Student: The target is a metal-dependent hydrolase from Bacteroidota, or possibly one domain of it: MSLVDALIDSKSETLKFYDLNSDDLLQSYEPGKWSIREILVHLADAESVLHERIKRVIAEPRQVIWAFDQDLWWQNLDYAHFPLEISKSLFMANRDSVIYLAERHYDGSEKREFIHSQTGLRTLKDEFDKVLWHNQNHLVQIRRALSIKTVC

The starting design is a 63-residue minibinder: SNVAEFLADLSPAQKELLKKQNEEYLAKQAARKANGEPPSDNEDEGFFAKDVSQTELVASYLQ

The predicted pose of the binder on its target:
Amino acid sequence: MSLVDALIDSKSETLKFYDLNSDDLLQSYEPGKWSIREILVHLADAESVLHERIKRVIAEPRQVIWAFDQDLWWQNLDYAHFPLEISKSLFMANRDSVIYLAERHYDGSEKREFIHSQTGLRTLKDEFDKVLWHNQNHLVQIRRALSIKTVC
Amino acid sequence: SNVAEFLADLSPAQKELLKKQNEEYLAKQAARKANGEPPSDNEDEGFFAKDVSQTELVASYLQ
């Protein structure tokens, strides 16, 4: 399966989870961890960040990309109440843009370098692969939360 | 790769921040491994957990 096909497949599954009912959205995969709702808000924000990084690395030479702190974003951007329909729209639009960019820029992207402030010297290929890896890891968490139903 | 060219336009304060973030990341990965913890689900920290050599490369230019 190509990266593009996998990005389309993970997009389709992720979009279905934005439509979960309110009881399911409150579930978590482990005590003290993010609820499905908070994961879905995070997925939209992470997609936005990764999309901008991909565009910046394609468009501009010698980029240094500064990390964002996902826990501070969770703490300070109201992940419990941020309008989920906005997150759904942001995720969809940014993923569609990433898919378009991957179709044109993924081949040979291992030759396009940048410095990540935490992880060091990386490539455009790494950022494309990370979009899929990160999304799939969070989908595992969502599926686990749904399998651990709480009666209340 | 030409790490020096990437760093050329950074101010001294930016270089110091980059050094701190590189070092903190390396320490986090070592601690997770020592404690038997799984890789982070964070998009940056977890994806590169097995490949710190490129983190160390940049750190060497910031010494």

Where does it sit?

Tutor: Along the target's E113 to R122 stretch, reaching W66 and a helical surface around K130. Every structure and outcome here is computed, with no binder made or measured. Each mutant is compared with the baseline, the best design so far.

Student: Does binding survive L10M and E43K in the binder?

Tutor: Yes, it is predicted to hold about level, so the baseline stays. M10 adds contact with target W66. K43 leaves target F68, K130 and H134 but forms a salt bridge with D71, so gains may offset losses.

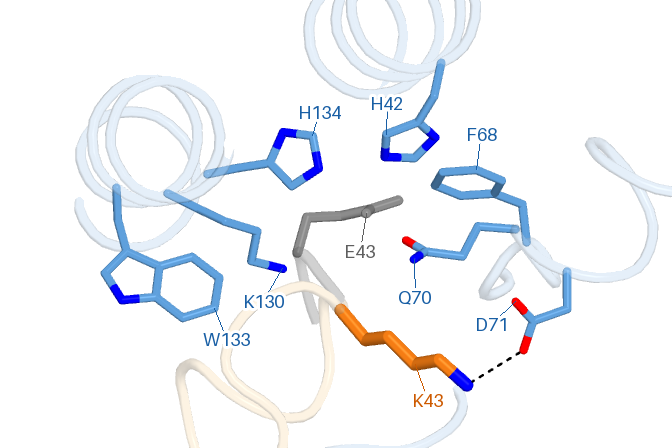
E43K near target F68, D71 and H134, with the old side chain gray, the new orange and target residues blue. Only one of the repeated predictions is pictured each time, with dashes for its possible hydrogen bonds; the text follows the consensus of the predictions, so the two can differ.

Student: How would the binder fare with Q21E and V58K?

Tutor: Likely worse. E21 keeps the hydrogen bond to target S117, but K58 loses valine's packing against target I115, G120 and L121. That nonpolar patch probably suits a charge poorly.

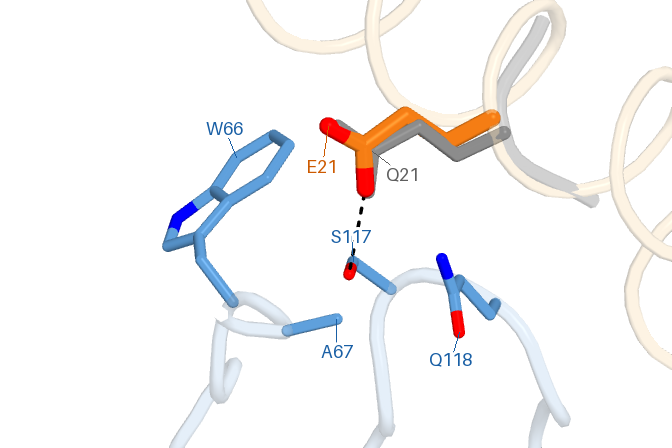
Q21E beside target W66 and S117.

Student: Would you expect F6H, L17R and E43M to destabilise the complex?

Tutor: No, it is likely stabilised, and this becomes the baseline. H6 adds a hydrogen bond to target E113's backbone, while R17 still rests on target W66. M43 reaches target L50 alongside F68, plausibly a good setting for a flexible, nonpolar chain. No mutation can be credited alone.

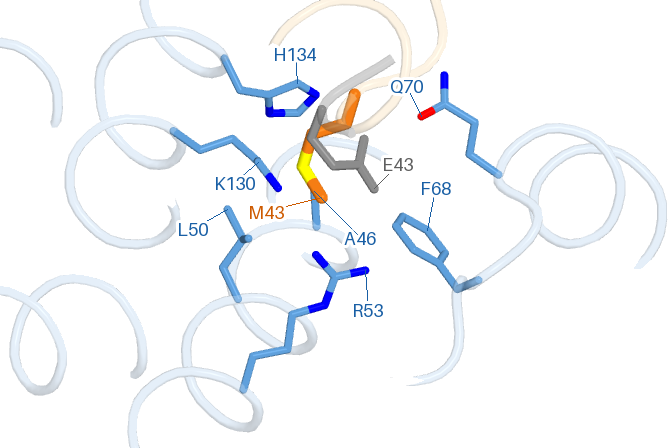
E43M among target L50, F68, K130 and H134.

Student: What is the net effect of H6E, F48W and T55N?

Tutor: A large predicted loss in binding. E6 gives up target R62, E113 and F114, and W48 loses target T119 and K130. That lost packing seems to outweigh N55's hydrogen bond to target Q118's backbone.

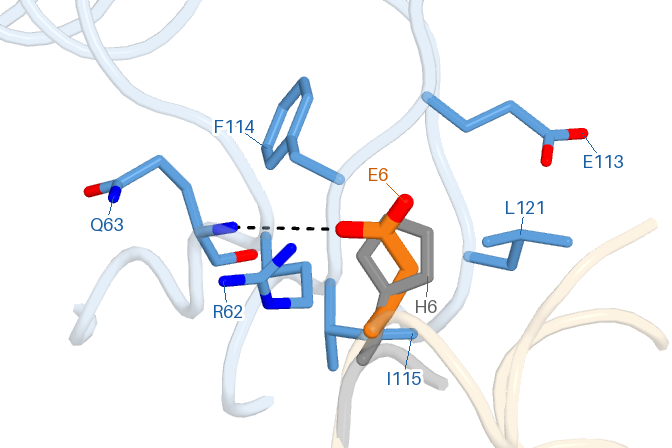
H6E near target R62, E113 and I115.

Student: Do L18Q and L57W enhance binding?

Tutor: No, predicted binding falls sharply. Q18 keeps its neighbours and bonds to target S117's backbone, while W57 only grazes target L121. Binder Q21 loses target W66. Burying a polar amide may be costly, but the contacts hardly explain so large a drop.

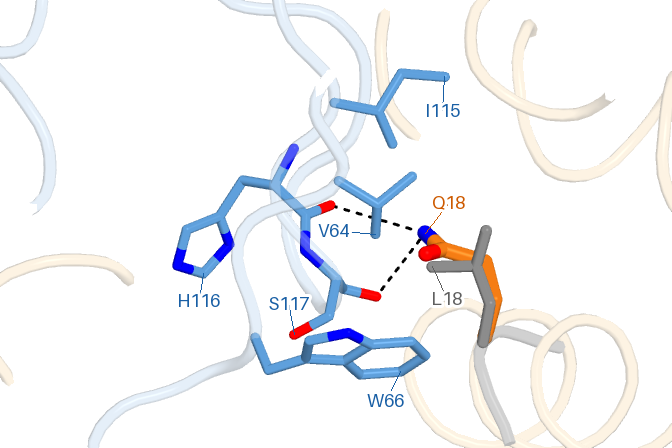
L18Q beside target W66 and S117.

Student: Does binding survive S1R, E5F and M43L intact?

Tutor: No, it is predicted to weaken greatly. Binder S1 and E5 are peripheral, whereas M43 nestles against target L50 and F68. The mutant cannot be placed reliably, so the cause stays open.

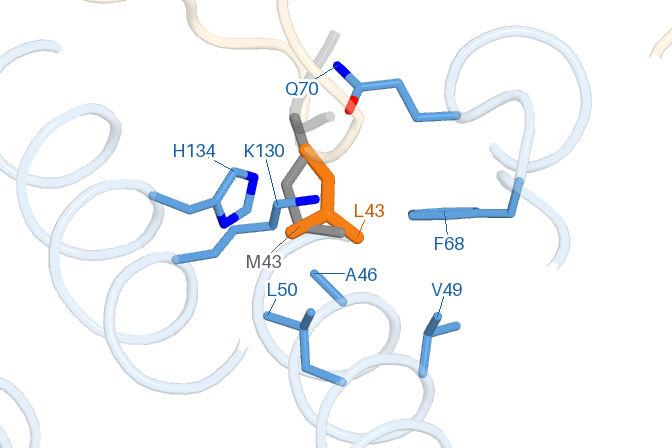
M43L near target L50, F68 and H134.

Student: Were the binder to carry L7F, D44N and V58T, how would it fare?

Tutor: Likely far worse, again with an uncertain placement. N44 lacks the charge behind aspartate's salt bridges to target R53 and K130, a possible cause, but the other two mutations alter residues that touch target I115.

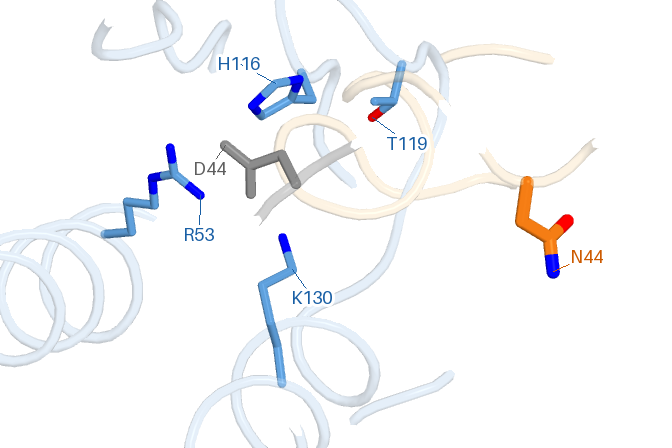
D44N laid onto the earlier design's pose, near target R53, H116 and K130.

Student: Would Q21N, Y25R and F48W destabilise the complex?

Tutor: Yes, that is the prediction. The shorter N21 loses target W66, R25 brings a positive charge near target R122, and W48 again loses target K130. Any of these could contribute.

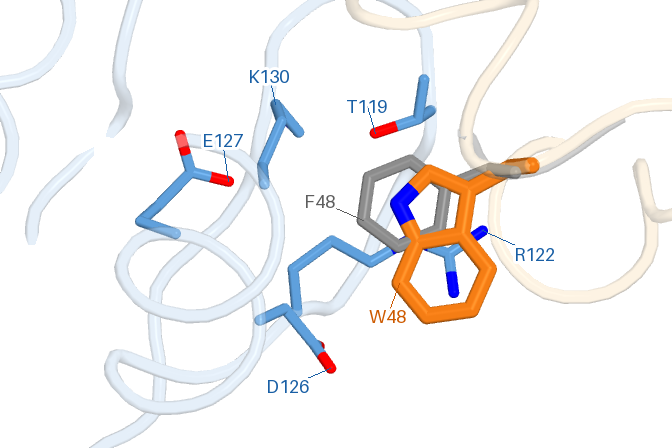
F48W among target R122, D126 and K130.

Student: What is the net effect of V3L, Q14W and L18V?

Tutor: A computed loss in binding. W14 and V18 still touch target W66, and L3 meets target L121. However, binder H6 loses target F114 and binder L7 loses target I115, suggesting that the first helix sits less snugly.

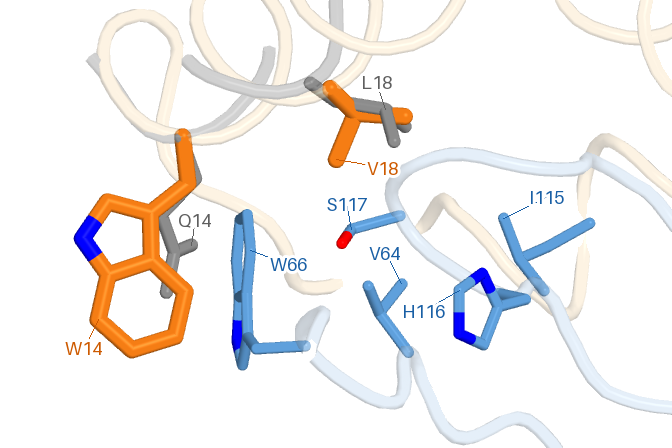
L18V and Q14W around target W66 and S117.

Student: Does the R17L, N22L mutant enhance binding?

Tutor: Yes, predicted binding improves, and both are carried forward. L17 stays against target W66. L22 trades a hydrogen bond to target S117's backbone for packing against S117 and Q118, so covering that loop may be worth more than the bond.

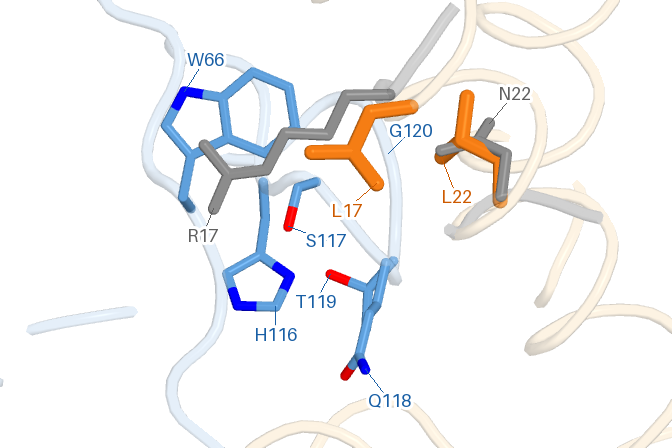
N22L and R17L near target W66, S117 and Q118.

Student: Does binding survive M43E and F48Y?

Tutor: No, it is expected to weaken greatly. E43 loses target L50 and the backbone hydrogen bond to target Q70, while Y48 gains a bond to target E127. Replacing nonpolar packing with a charge is a plausible cost, though not isolated here.

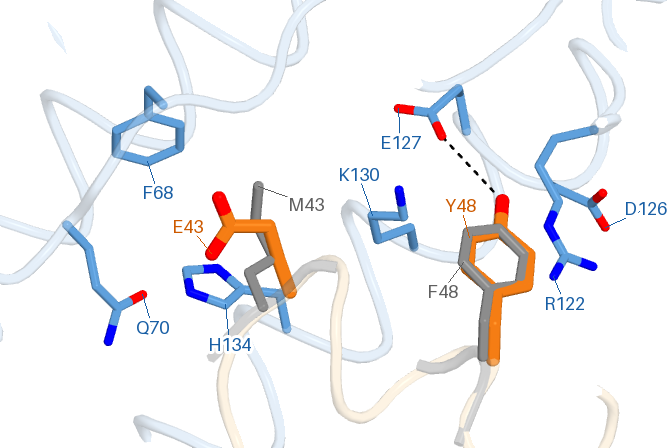
M43E and F48Y near target F68, E127 and K130.

Student: How would S1E, L22K and M43Y fare?

Tutor: Likely far worse. K22 bonds to the target backbone and Y43 reaches target A46, but binder Q54 loses its backbone bond to target L121, and binder T55 its packing against target T119. Accommodating the new residues may disturb the fourth helix.

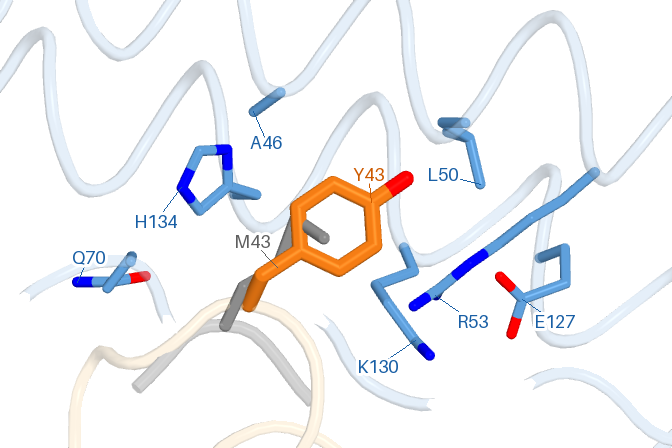
M43Y among target A46, L50 and H134.

Student: Would you expect L17R, F48Y and K50G to destabilise the complex?

Tutor: No, it is likely much more stable, and all three enter the baseline. Y48's hydroxyl now bonds to target D126, and R17 keeps target W66. G50 has no lasting contact but may let its loop adjust, as binder Q54 gains target G120 and R122. F48Y also appears in a losing mutant, so the gain belongs to the combination.

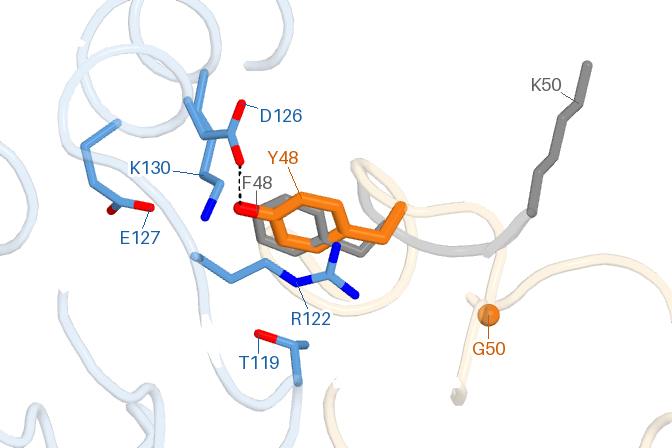
F48Y and K50G with target T119, R122 and D126.

Student: What is the net effect of Y25Q, F47L and L57F?

Tutor: A predicted loss in binding. Q25 loses target T119, L47 loses target D126 and D129, and binder Y48 parts from D126 too. F57's packing against target L121 apparently cannot make up for the two missing rings.

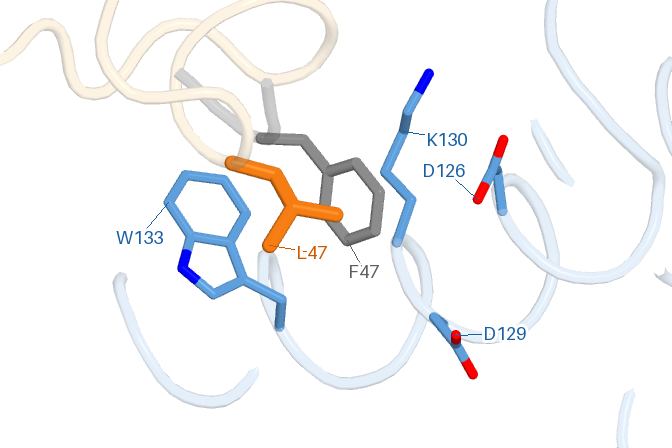
F47L beside target D126, D129, K130 and W133.

Student: Do D44Y, Y48I and L57R enhance binding?

Tutor: No, modelled binding drops steeply. Y44 makes hydrogen bonds but forfeits the salt bridges to target R53 and K130. I48 keeps only target T119, and R57 stays marginal. Losing both charge pairing and the ring at 48 probably matters.

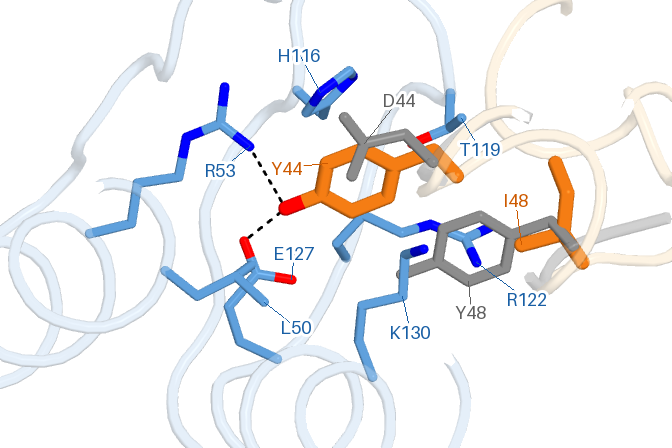
D44Y and Y48I near target R53, T119 and K130.

Student: Does binding survive L7F, Y48R and Q54D intact?

Tutor: No, it is predicted to weaken. R48 pairs with target D126, but sacrifices the ring's packing and may be repelled by target R122. F7 keeps target I115, while D54 loses target G120 and R122.

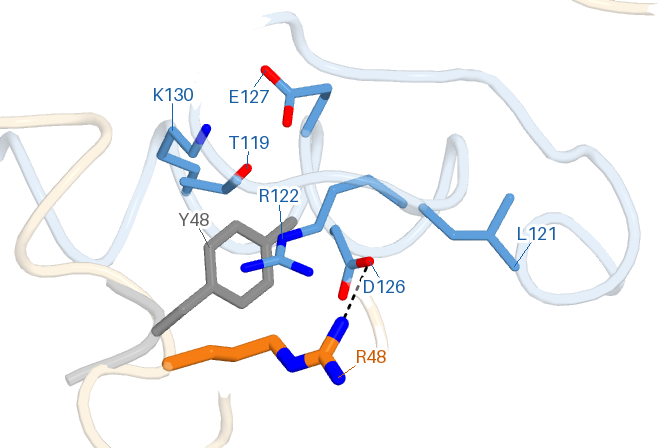
Y48R near target R122 and D126.

Student: How would the binder fare with D41S and F47L?

Tutor: Likely worse. Position 41 only brushes the target either way. L47 again loses target D126 and D129, and binder Y48 again loses its hydrogen bond, suggesting that phenylalanine also supports its neighbour.

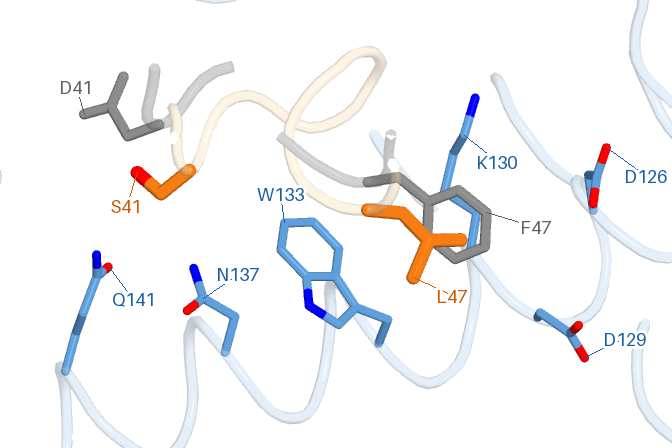
F47L and D41S with target D126, W133 and N137.

Student: Would E5W, L10K and M43V destabilise the complex?

Tutor: No, stability likely stays about the same, and the baseline stands. The shorter V43 loses target L50, perhaps offset by W5 reaching target P61 and K10 bonding to target R62's backbone.

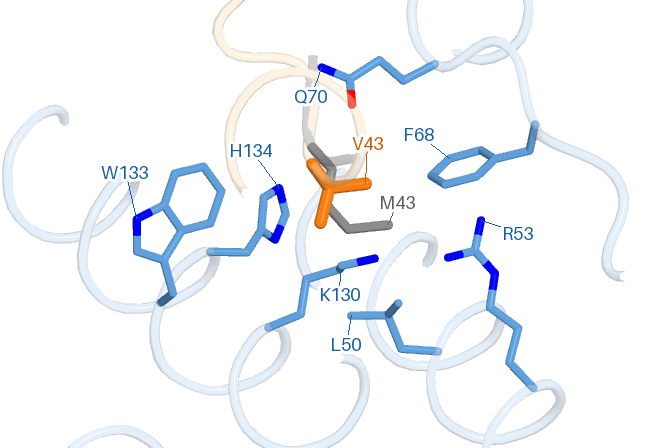
M43V among target L50, F68 and H134.

Student: Which design comes out best overall?

Tutor: The one carrying F6H, L17R, N22L, E43M, F48Y and K50G, predicted to bind far better than the start, with a confidently modelled interface: SNVAEHLADLSPAQKERLKKQLEEYLAKQAARKANGEPPSDNMDEGFYAGDVSQTELVASYLQ

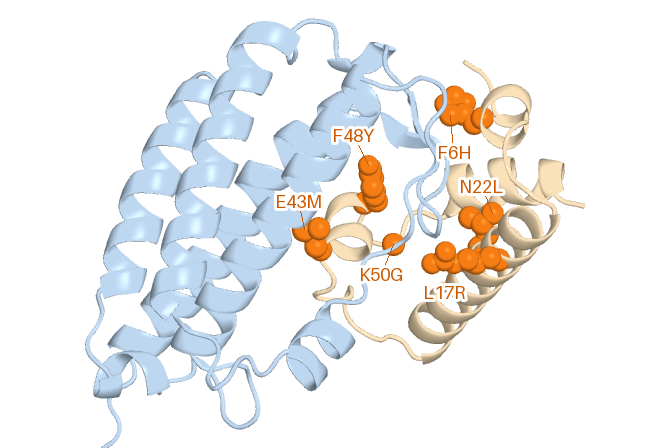
The final complex, with the target pale blue, the binder pale orange and side chains that differ from the start as orange spheres.

Student: So what does this target want from a binder?

Tutor: Since mutations come in groups, the preferences are inferred. On the binder's third helix, the predictions favor methionine at 43 against target L50 and F68, aspartate at 44 pairing with target R53 and K130, phenylalanine at 47 spanning target D126 to W133, and tyrosine at 48 where it can bond to D126.

Elsewhere they favor histidine at 6 beside target E113, leucines at 18 and 22 around target S117, and valine at 58 against target I115 and L121. Position 17 accepts leucine or arginine against target W66. They argue against lysine at 58, neutralising 44, shrinking 47 to leucine, or placing tryptophan, isoleucine or arginine at 48.